Client: The target is an archaeal DUF424 family protein: MISVKVYCKGANVLVAACDSELLGKKFIKGKLCLDIGSFYDGKKVNEKTFLEHLANATSANLVGEKTISTAVKAGFISKESVIKIQRIPYAIMVRV

The starting minibinder, of 85 residues, is: SSKKEIAIAKIEEFFSKVEKKNELNITAFKELQVELSDLVDSKEFIAALIKFLEEALQKGLTPKEIKKKIDEKIKELKKILGLSN

Computed backbone of the complex, before any changes:
């Protein structure tokens, strides 16, 4: 399952999504910190529903192998935009 | 202070803390992004800020380097918002 939380603020629609098993974990690489906390903790959905949310987003914060691979396969982000923090893939999507 | 000026000040404050703590919390940045979206209804402004962070992460910039780069970026962000020097 993928956890999806949507933040709608005027013209800005932000999707925060992660593999649901990552919720509550923290990852550190040097001076970078990534907390998979309440910001990502939303509705647990399948890949199809996740992609529907992503299609409506102006930006997204995506964490985890399932979440990232699903977004890459659907063409929302490129593999080159993915960074790893303690082996966890992270990517930002921006659409303006 | 207008909402647009407040948004710029919040960015400056966030990255001053990043430099002082010598640490970038990506989640805290995304919480700032939500807060800024409440202040400024501009997809261009939010996108420019997000792209700045993405580039900094991809280049592996240190907190000090990020702070220096954001100080340069502030001029561009102000132009997007229609703020004058």
């Amino acid at each position: 399952m993928i956890s999806v939380k949507v933040y709608c603020k005027g013209a800005n629609v932000l999707v925060a999504a992660c593999d649901s098993e990552l919720l509550g974990k923290k990852f550190i690489k040097g001076k970078l910190c990534l907390d998979i906390g309440s910001f990502y903790d939303g509705k647990k959905v399948n890949e199809k529903t996740f992609l529907e949310h992503l299609a409506n987003a102006t930006s997204a914060n995506l964490v985890g192998e399932k979440t990232i691979s699903t977004a890459v396969k659907a063409g929302f982000i490129s593999k080159e935009s993915v960074i790893k923090i303690q082996r966890i893939p992270y990517a930002i999507m921006v659409r303006v | 202070s207008s909402k647009k000026e407040i948004a710029i000040a919040k960015i400056e404050e966030f990255f001053s803390k990043v430099e002082k703590k010598n640490e970038l919390n990506i989640t805290a940045f995304k919480e700032l992004q939500v807060e800024l979206s409440d202040l400024v209804d501009s997809k261009e402004f939010i996108a420019a800020l997000i792209k700045f962070l993405e580039e900094a992460l991809q280049k592996g910039l240190t907190p000090k380097e990020i702070k220096k780069k954001i100080d340069e970026k502030i001029k561009e962000l102000k132009k997007i918002l229609g703020l004058s020097n």

Where do they meet?

Consultant: Binder L24 and I26 form backbone hydrogen bonds with the target's edge at K31 and C33. Binder helix 2 lies across target Y7, K9, L14 and F39, while helix 3 reaches target L32, I83 and V94. All structures and effects here come from computation, not from experiment. Each variant is compared with the parent sequence, the best design so far, and its mutations carry forward only if it improves on that.

Client: What do V34A and D38Q do?

Consultant: Binder V34 rests against target Y7, K9 and F39, and D38 forms a salt bridge with that lysine. The pair is predicted to weaken binding greatly. No reliable pose emerges, perhaps because nonpolar bulk and a complementary charge disappear together.

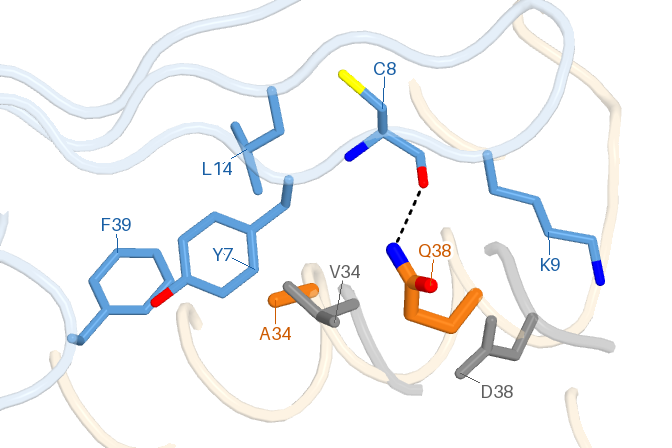
V34A and D38Q near target Y7, K9 and F39, with old side chains gray, new ones orange and target residues blue. Throughout, dashed lines are the polar contacts of just the one model drawn; the discussion ignores those that don't recur across predictions.

Client: And N22Q with L24I?

Consultant: Binder N22 touches target K31, while L24 bonds to the target backbone and leans on target L32. Predicted binding is weaker, and the pose is uncertain. Isoleucine branches closer to the backbone than leucine, which might disturb the pairing.

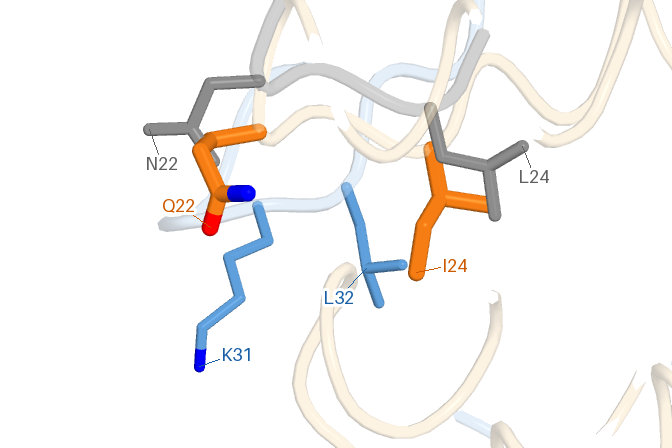
L24I and N22Q beside target K31 and L32.

Client: What about A47V and Q58E?

Consultant: Binder A47 grazes target V94 and V96, and Q58 hydrogen-bonds to the backbone of target S81. The predicted effect is strongly negative. Without a dependable pose the cause is unclear, though glutamate cannot donate a hydrogen bond as glutamine can.

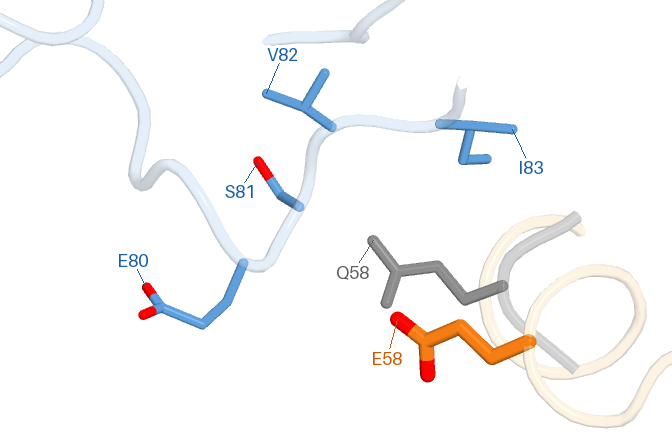
Q58E near target E80, S81 and I83.

Client: How do S37M and K43R fare?

Consultant: Binder S37 contacts target K9 and N12, and K43 contacts target A11 and T58. This variant is predicted to bind much more tightly and becomes the parent sequence. M37 additionally reaches target Y7 and L14, while R43 keeps the lysine's partners. Methionine plausibly fills a nonpolar space that serine leaves open, although neither mutation is isolated.

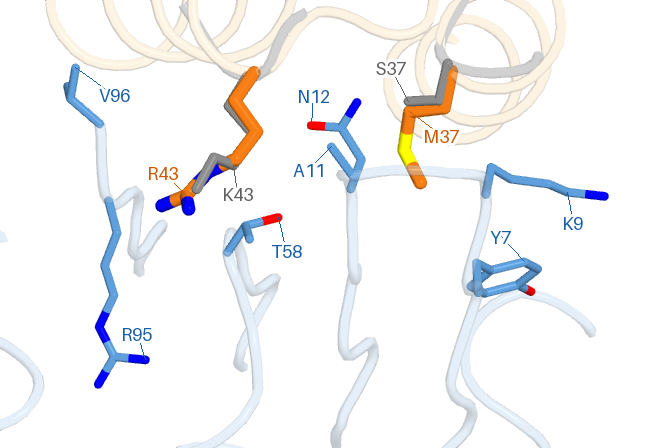
K43R and S37M among target Y7, K9, A11, N12 and T58.

Client: What happens with N25Y and S42H?

Consultant: Binder N25 touches target C33 and hydrogen-bonds to target D35, while S42 only brushes target N12. Affinity is expected to fall sharply. The binder has no well-defined placement; two bulky rings may be hard to accommodate in these loops.

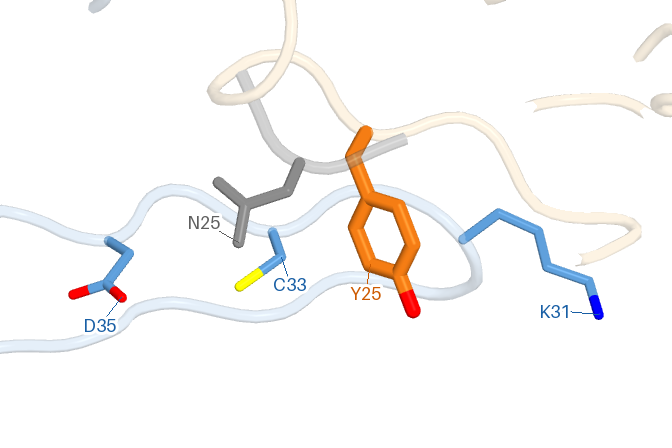
N25Y beside target K31, C33 and D35.

Client: And N25S with E54K?

Consultant: Binder N25 meets target C33 and D35, and E54 lies at the fringe of target S81, I92 and V94. Predicted binding is essentially unchanged, so the parent sequence stays. S25 loses the hydrogen bond, while K54 settles against target I92. A loss and a gain may cancel.

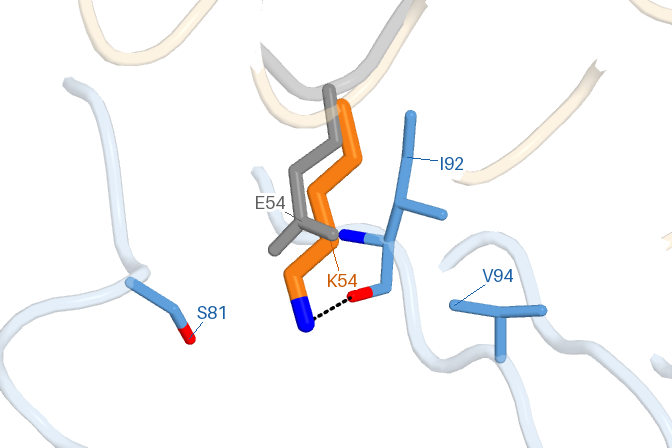
E54K near target S81, I92 and V94.

Client: What do M37L and Q58Y change?

Consultant: Binder M37 spans target Y7, K9, N12 and L14, and Q58 bonds to target S81. Predicted binding is much weaker. L37 no longer reaches target Y7 or L14, and Y58 finds no lasting partner. Branched leucine probably lacks methionine's reach, but the lost hydrogen bond could also matter.

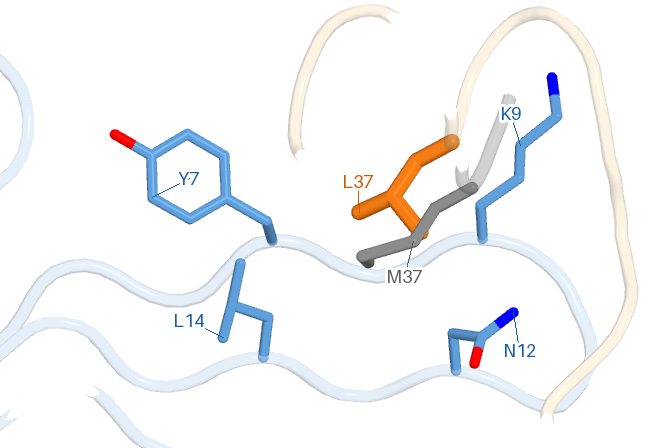
M37L beside target Y7, K9, N12 and L14.

Client: How about R43E and L57I?

Consultant: Binder R43 lies against target A11 and T58, and L57 against target L32 and I83. These mutations are expected to reduce affinity greatly. E43 gives up target T58 for a salt bridge with target R95, and I57 keeps leucine's partners. Losses elsewhere, including binder T27 against target F39, may outweigh the new charge pair.

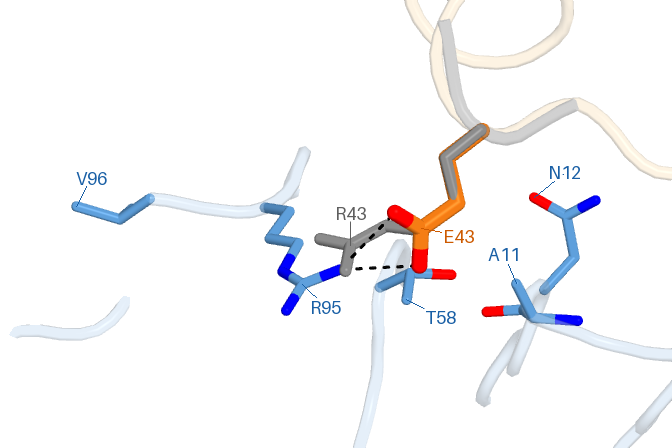
R43E near target A11, T58 and R95.

Client: And E54I with L57F?

Consultant: Binder E54 skims target S81, I92 and V94, while L57 sits on target L32 and I83. The variant is predicted to bind far more weakly. Both new residues touch target I92, and F57 also gains target Y90 but leaves L32. Binder N25 loses its contacts too, suggesting that the added bulk unsettles the neighboring edge.

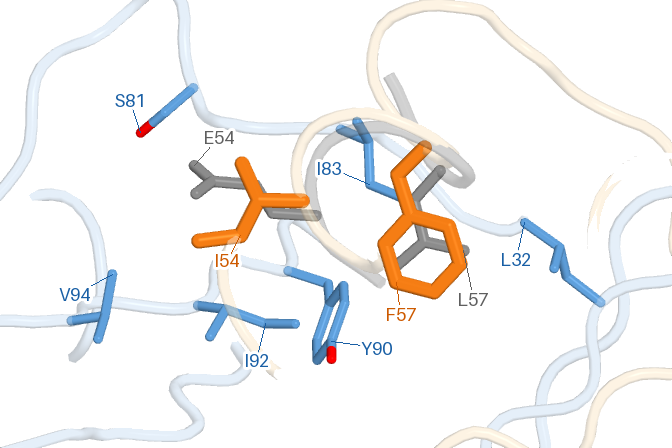
L57F and E54I among target L32, I83, Y90 and I92.

Client: What follows from I26K and Q58L?

Consultant: Binder I26 pairs with the backbone of target C33 and nestles against target L34 and Y90; Q58 bonds to target S81. The predicted effect is heavily negative, with no trustworthy pose. A charge in nonpolar surroundings is probably costly, and leucine's side chain cannot hydrogen-bond.

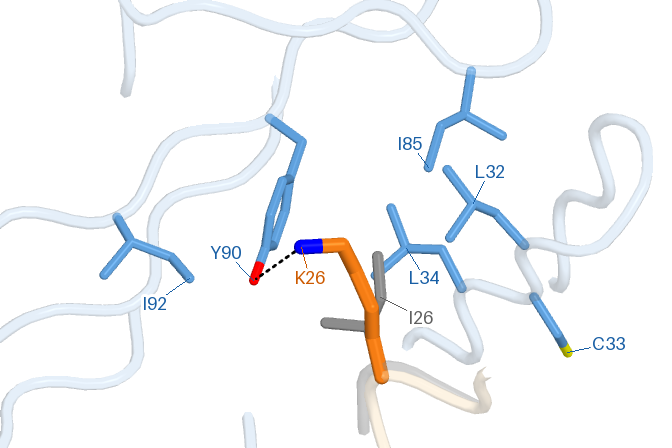
I26K near target C33, L34 and Y90.

Client: What about R43Q and I50F?

Consultant: Binder R43 contacts target A11 and T58, and I50 contacts target V94. The pair is predicted to weaken binding substantially. Q43 keeps its partners and adds a hydrogen bond to the target backbone at A11, while F50 moves to target N61 and I92. The ring may fit poorly, but the contacts offer no clear explanation.

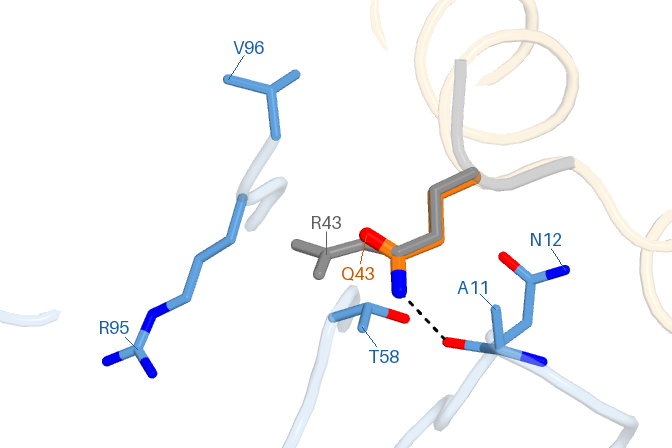
R43Q beside target A11, N12 and T58.

Client: And E31I with V40N?

Consultant: Binder E31 has only slight contact with target F39, as does V40 with target N12. Predicted binding is far weaker, and no convincing pose forms. Such marginal contacts don't explain this; the binder's own fold might be affected.

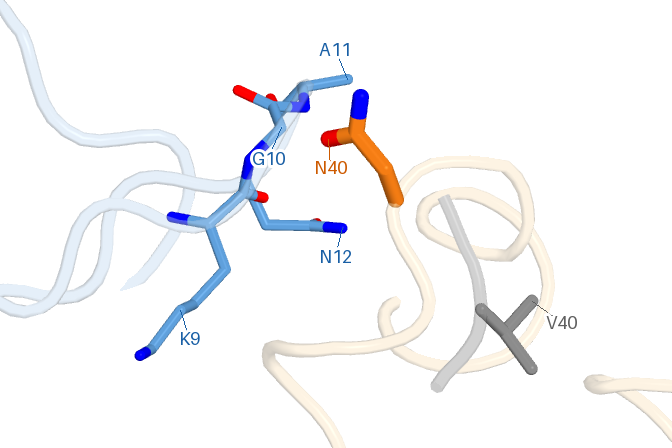
V40N, laid onto the parent sequence's pose, near target G10, A11 and N12.

Client: How do N22D and Q33A behave?

Consultant: Binder N22 touches target K31, while Q33 rests on target L14 and hydrogen-bonds to target S59. The predicted effect is about neutral, and neither mutation is kept. D22 gains a salt bridge with target K31, whereas A33 makes no stable contact, so the changes may offset each other.

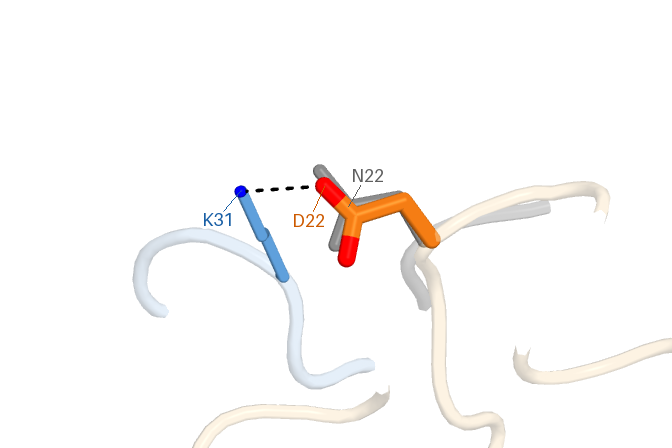
N22D beside target K31.

Client: What about N22D with K30G?

Consultant: Binder N22 meets target K31, and K30 lies against target F39, N61 and I92, hydrogen-bonding to N61. These mutations are predicted to strengthen binding greatly, giving a new parent sequence. D22 forms its salt bridge and G30 makes little contact, but binder T27 gains target Y40 and binder E31 regains target F39. Removing a long, charged side chain may let helix 2 seat better. The previous variant hints that K30G matters, though Q33A could be masking a benefit of N22D there.

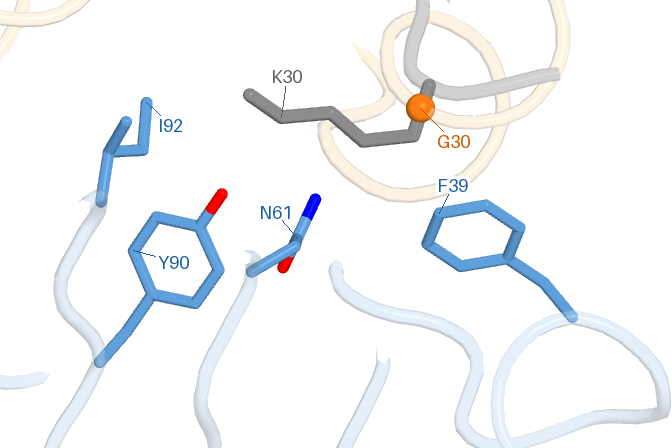
K30G near target F39, N61, Y90 and I92.

Client: And N25I with L57S?

Consultant: Binder N25 touches target C33, and L57 touches target L32 and I83. This variant is predicted to bind much more weakly. I25 keeps its partner, but S57 loses target I83 and the pose shifts. Small, polar serine probably cannot anchor helix 3 on this hydrophobic patch.

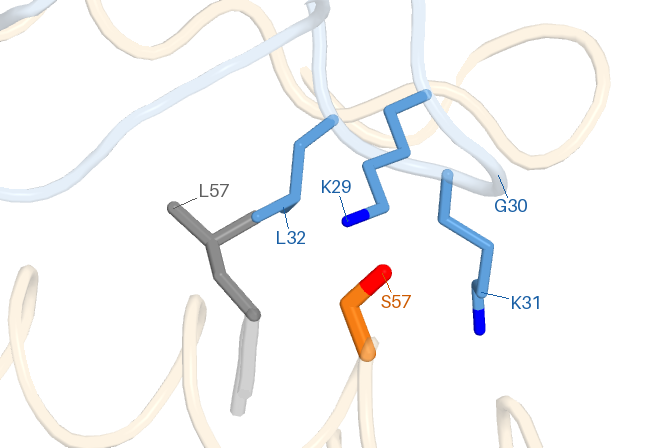
L57S near target K29, K31 and L32, with the old binder laid onto the new pose.

Client: What do I50V and E54K do?

Consultant: Binder I50 now contacts target I92 and V94, while E54 scarcely reaches them or target S81. The predicted effect is positive, and both mutations join the parent sequence. V50 keeps target V94, and K54 lies along target I92, hydrogen-bonding to its backbone. Since E54K with N25S brings no predicted gain, valine may make room for the lysine, but the backgrounds differ and credit is uncertain.

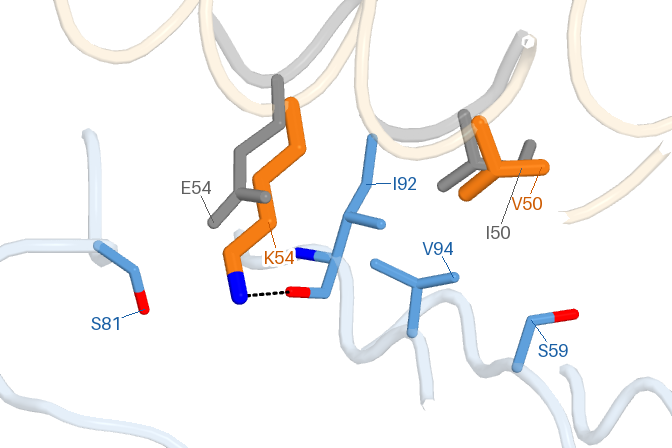
I50V and E54K beside target S81, I92 and V94.

Client: How about V34I and L57D?

Consultant: Binder V34 rests on target Y7, and L57 on target L32 and I83. The pair is expected to reduce affinity sharply. The binder shifts: I34 adds target F39 and a backbone hydrogen bond to target K9, while D57 leaves target I83 and forms a salt bridge with target K29. Binder D22 loses its own bridge. A charge at position 57 probably suits the hydrophobic patch poorly.

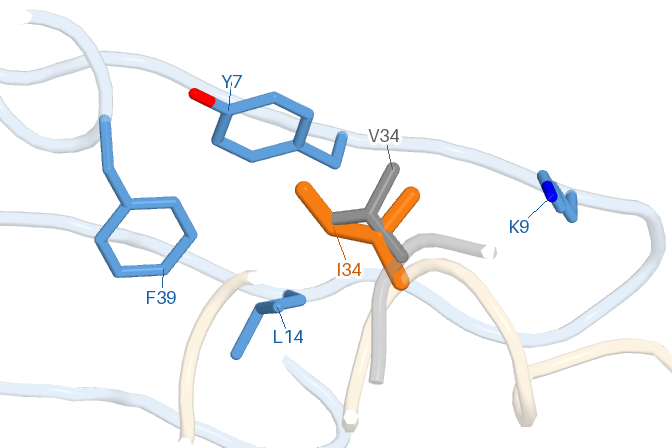
V34I among target Y7, K9, L14 and F39.

Client: And D38N with P63D?

Consultant: Binder D38 forms a salt bridge with target K9, and P63 touches target K31. Predicted binding is weaker. Neutral N38 hardly meets its lysine, and D63 has no consistent partner. Either loss could be responsible.

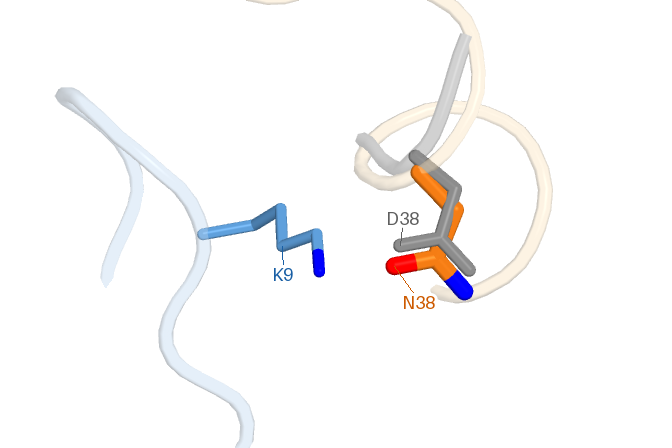
D38N beside target K9.

Client: What happens with L24A and K54R?

Consultant: Binder L24 pairs with the target backbone and covers target L32, while K54 bonds to target I92. The variant is predicted to bind more weakly. A24 preserves the backbone pairing but loses target L32; R54 keeps the hydrogen bond but leans on target S81 instead of I92. Side-chain packing seems to matter even where hydrogen bonds survive.

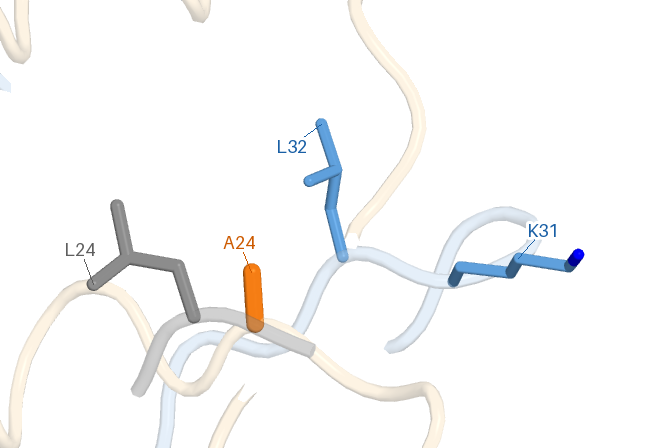
L24A near target K31 and L32.

Client: Which design is best overall?

Consultant: The one carrying N22D, K30G, S37M, K43R, I50V and E54K. It is predicted to bind far more tightly than the start, with a confidently modelled interface. Its sequence is: SSKKEIAIAKIEEFFSKVEKKDELNITAFGELQVELMDLVDSREFIAALVKFLKEALQKGLTPKEIKKKIDEKIKELKKILGLSN

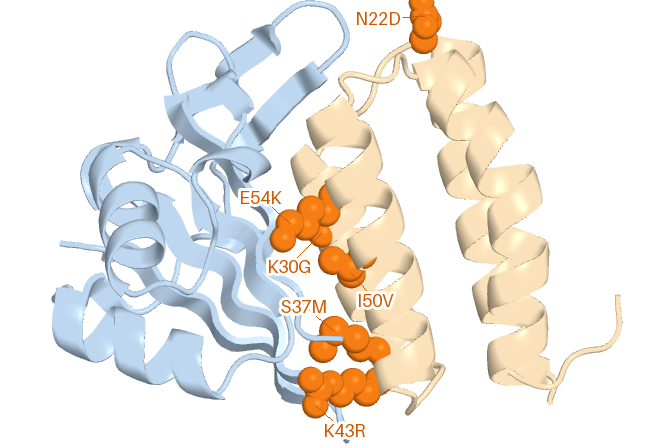
The final complex, with the target pale blue, the binder pale orange and side chains that differ from the start as orange spheres.

Client: So what does this target want from a binder?

Consultant: The mutations come in pairs, so individual preferences are inferences. The predictions favor backbone pairing with target K31 and C33, supported by hydrophobic binder residues L24 and I26, with leucine at 57 covering target L32 and I83. They favor a long, flexible, nonpolar side chain at 37 that reaches target Y7 and L14, and acidic residues at 22 and 38 facing target K31 and K9. The favored combinations also put glycine at 30, arginine at 43, and a compact valine at 50 beside a lysine at 54 that reaches the backbone of target I92.

The predictions disfavor charge at binder positions 26 and 57, trimming the side chains at 24 or 34 to alanine, and aromatic rings at 25, 50 or 57. Every variant replacing binder L57 or Q58 has much weaker predicted binding, and a new salt bridge does not appear to compensate for disturbed packing.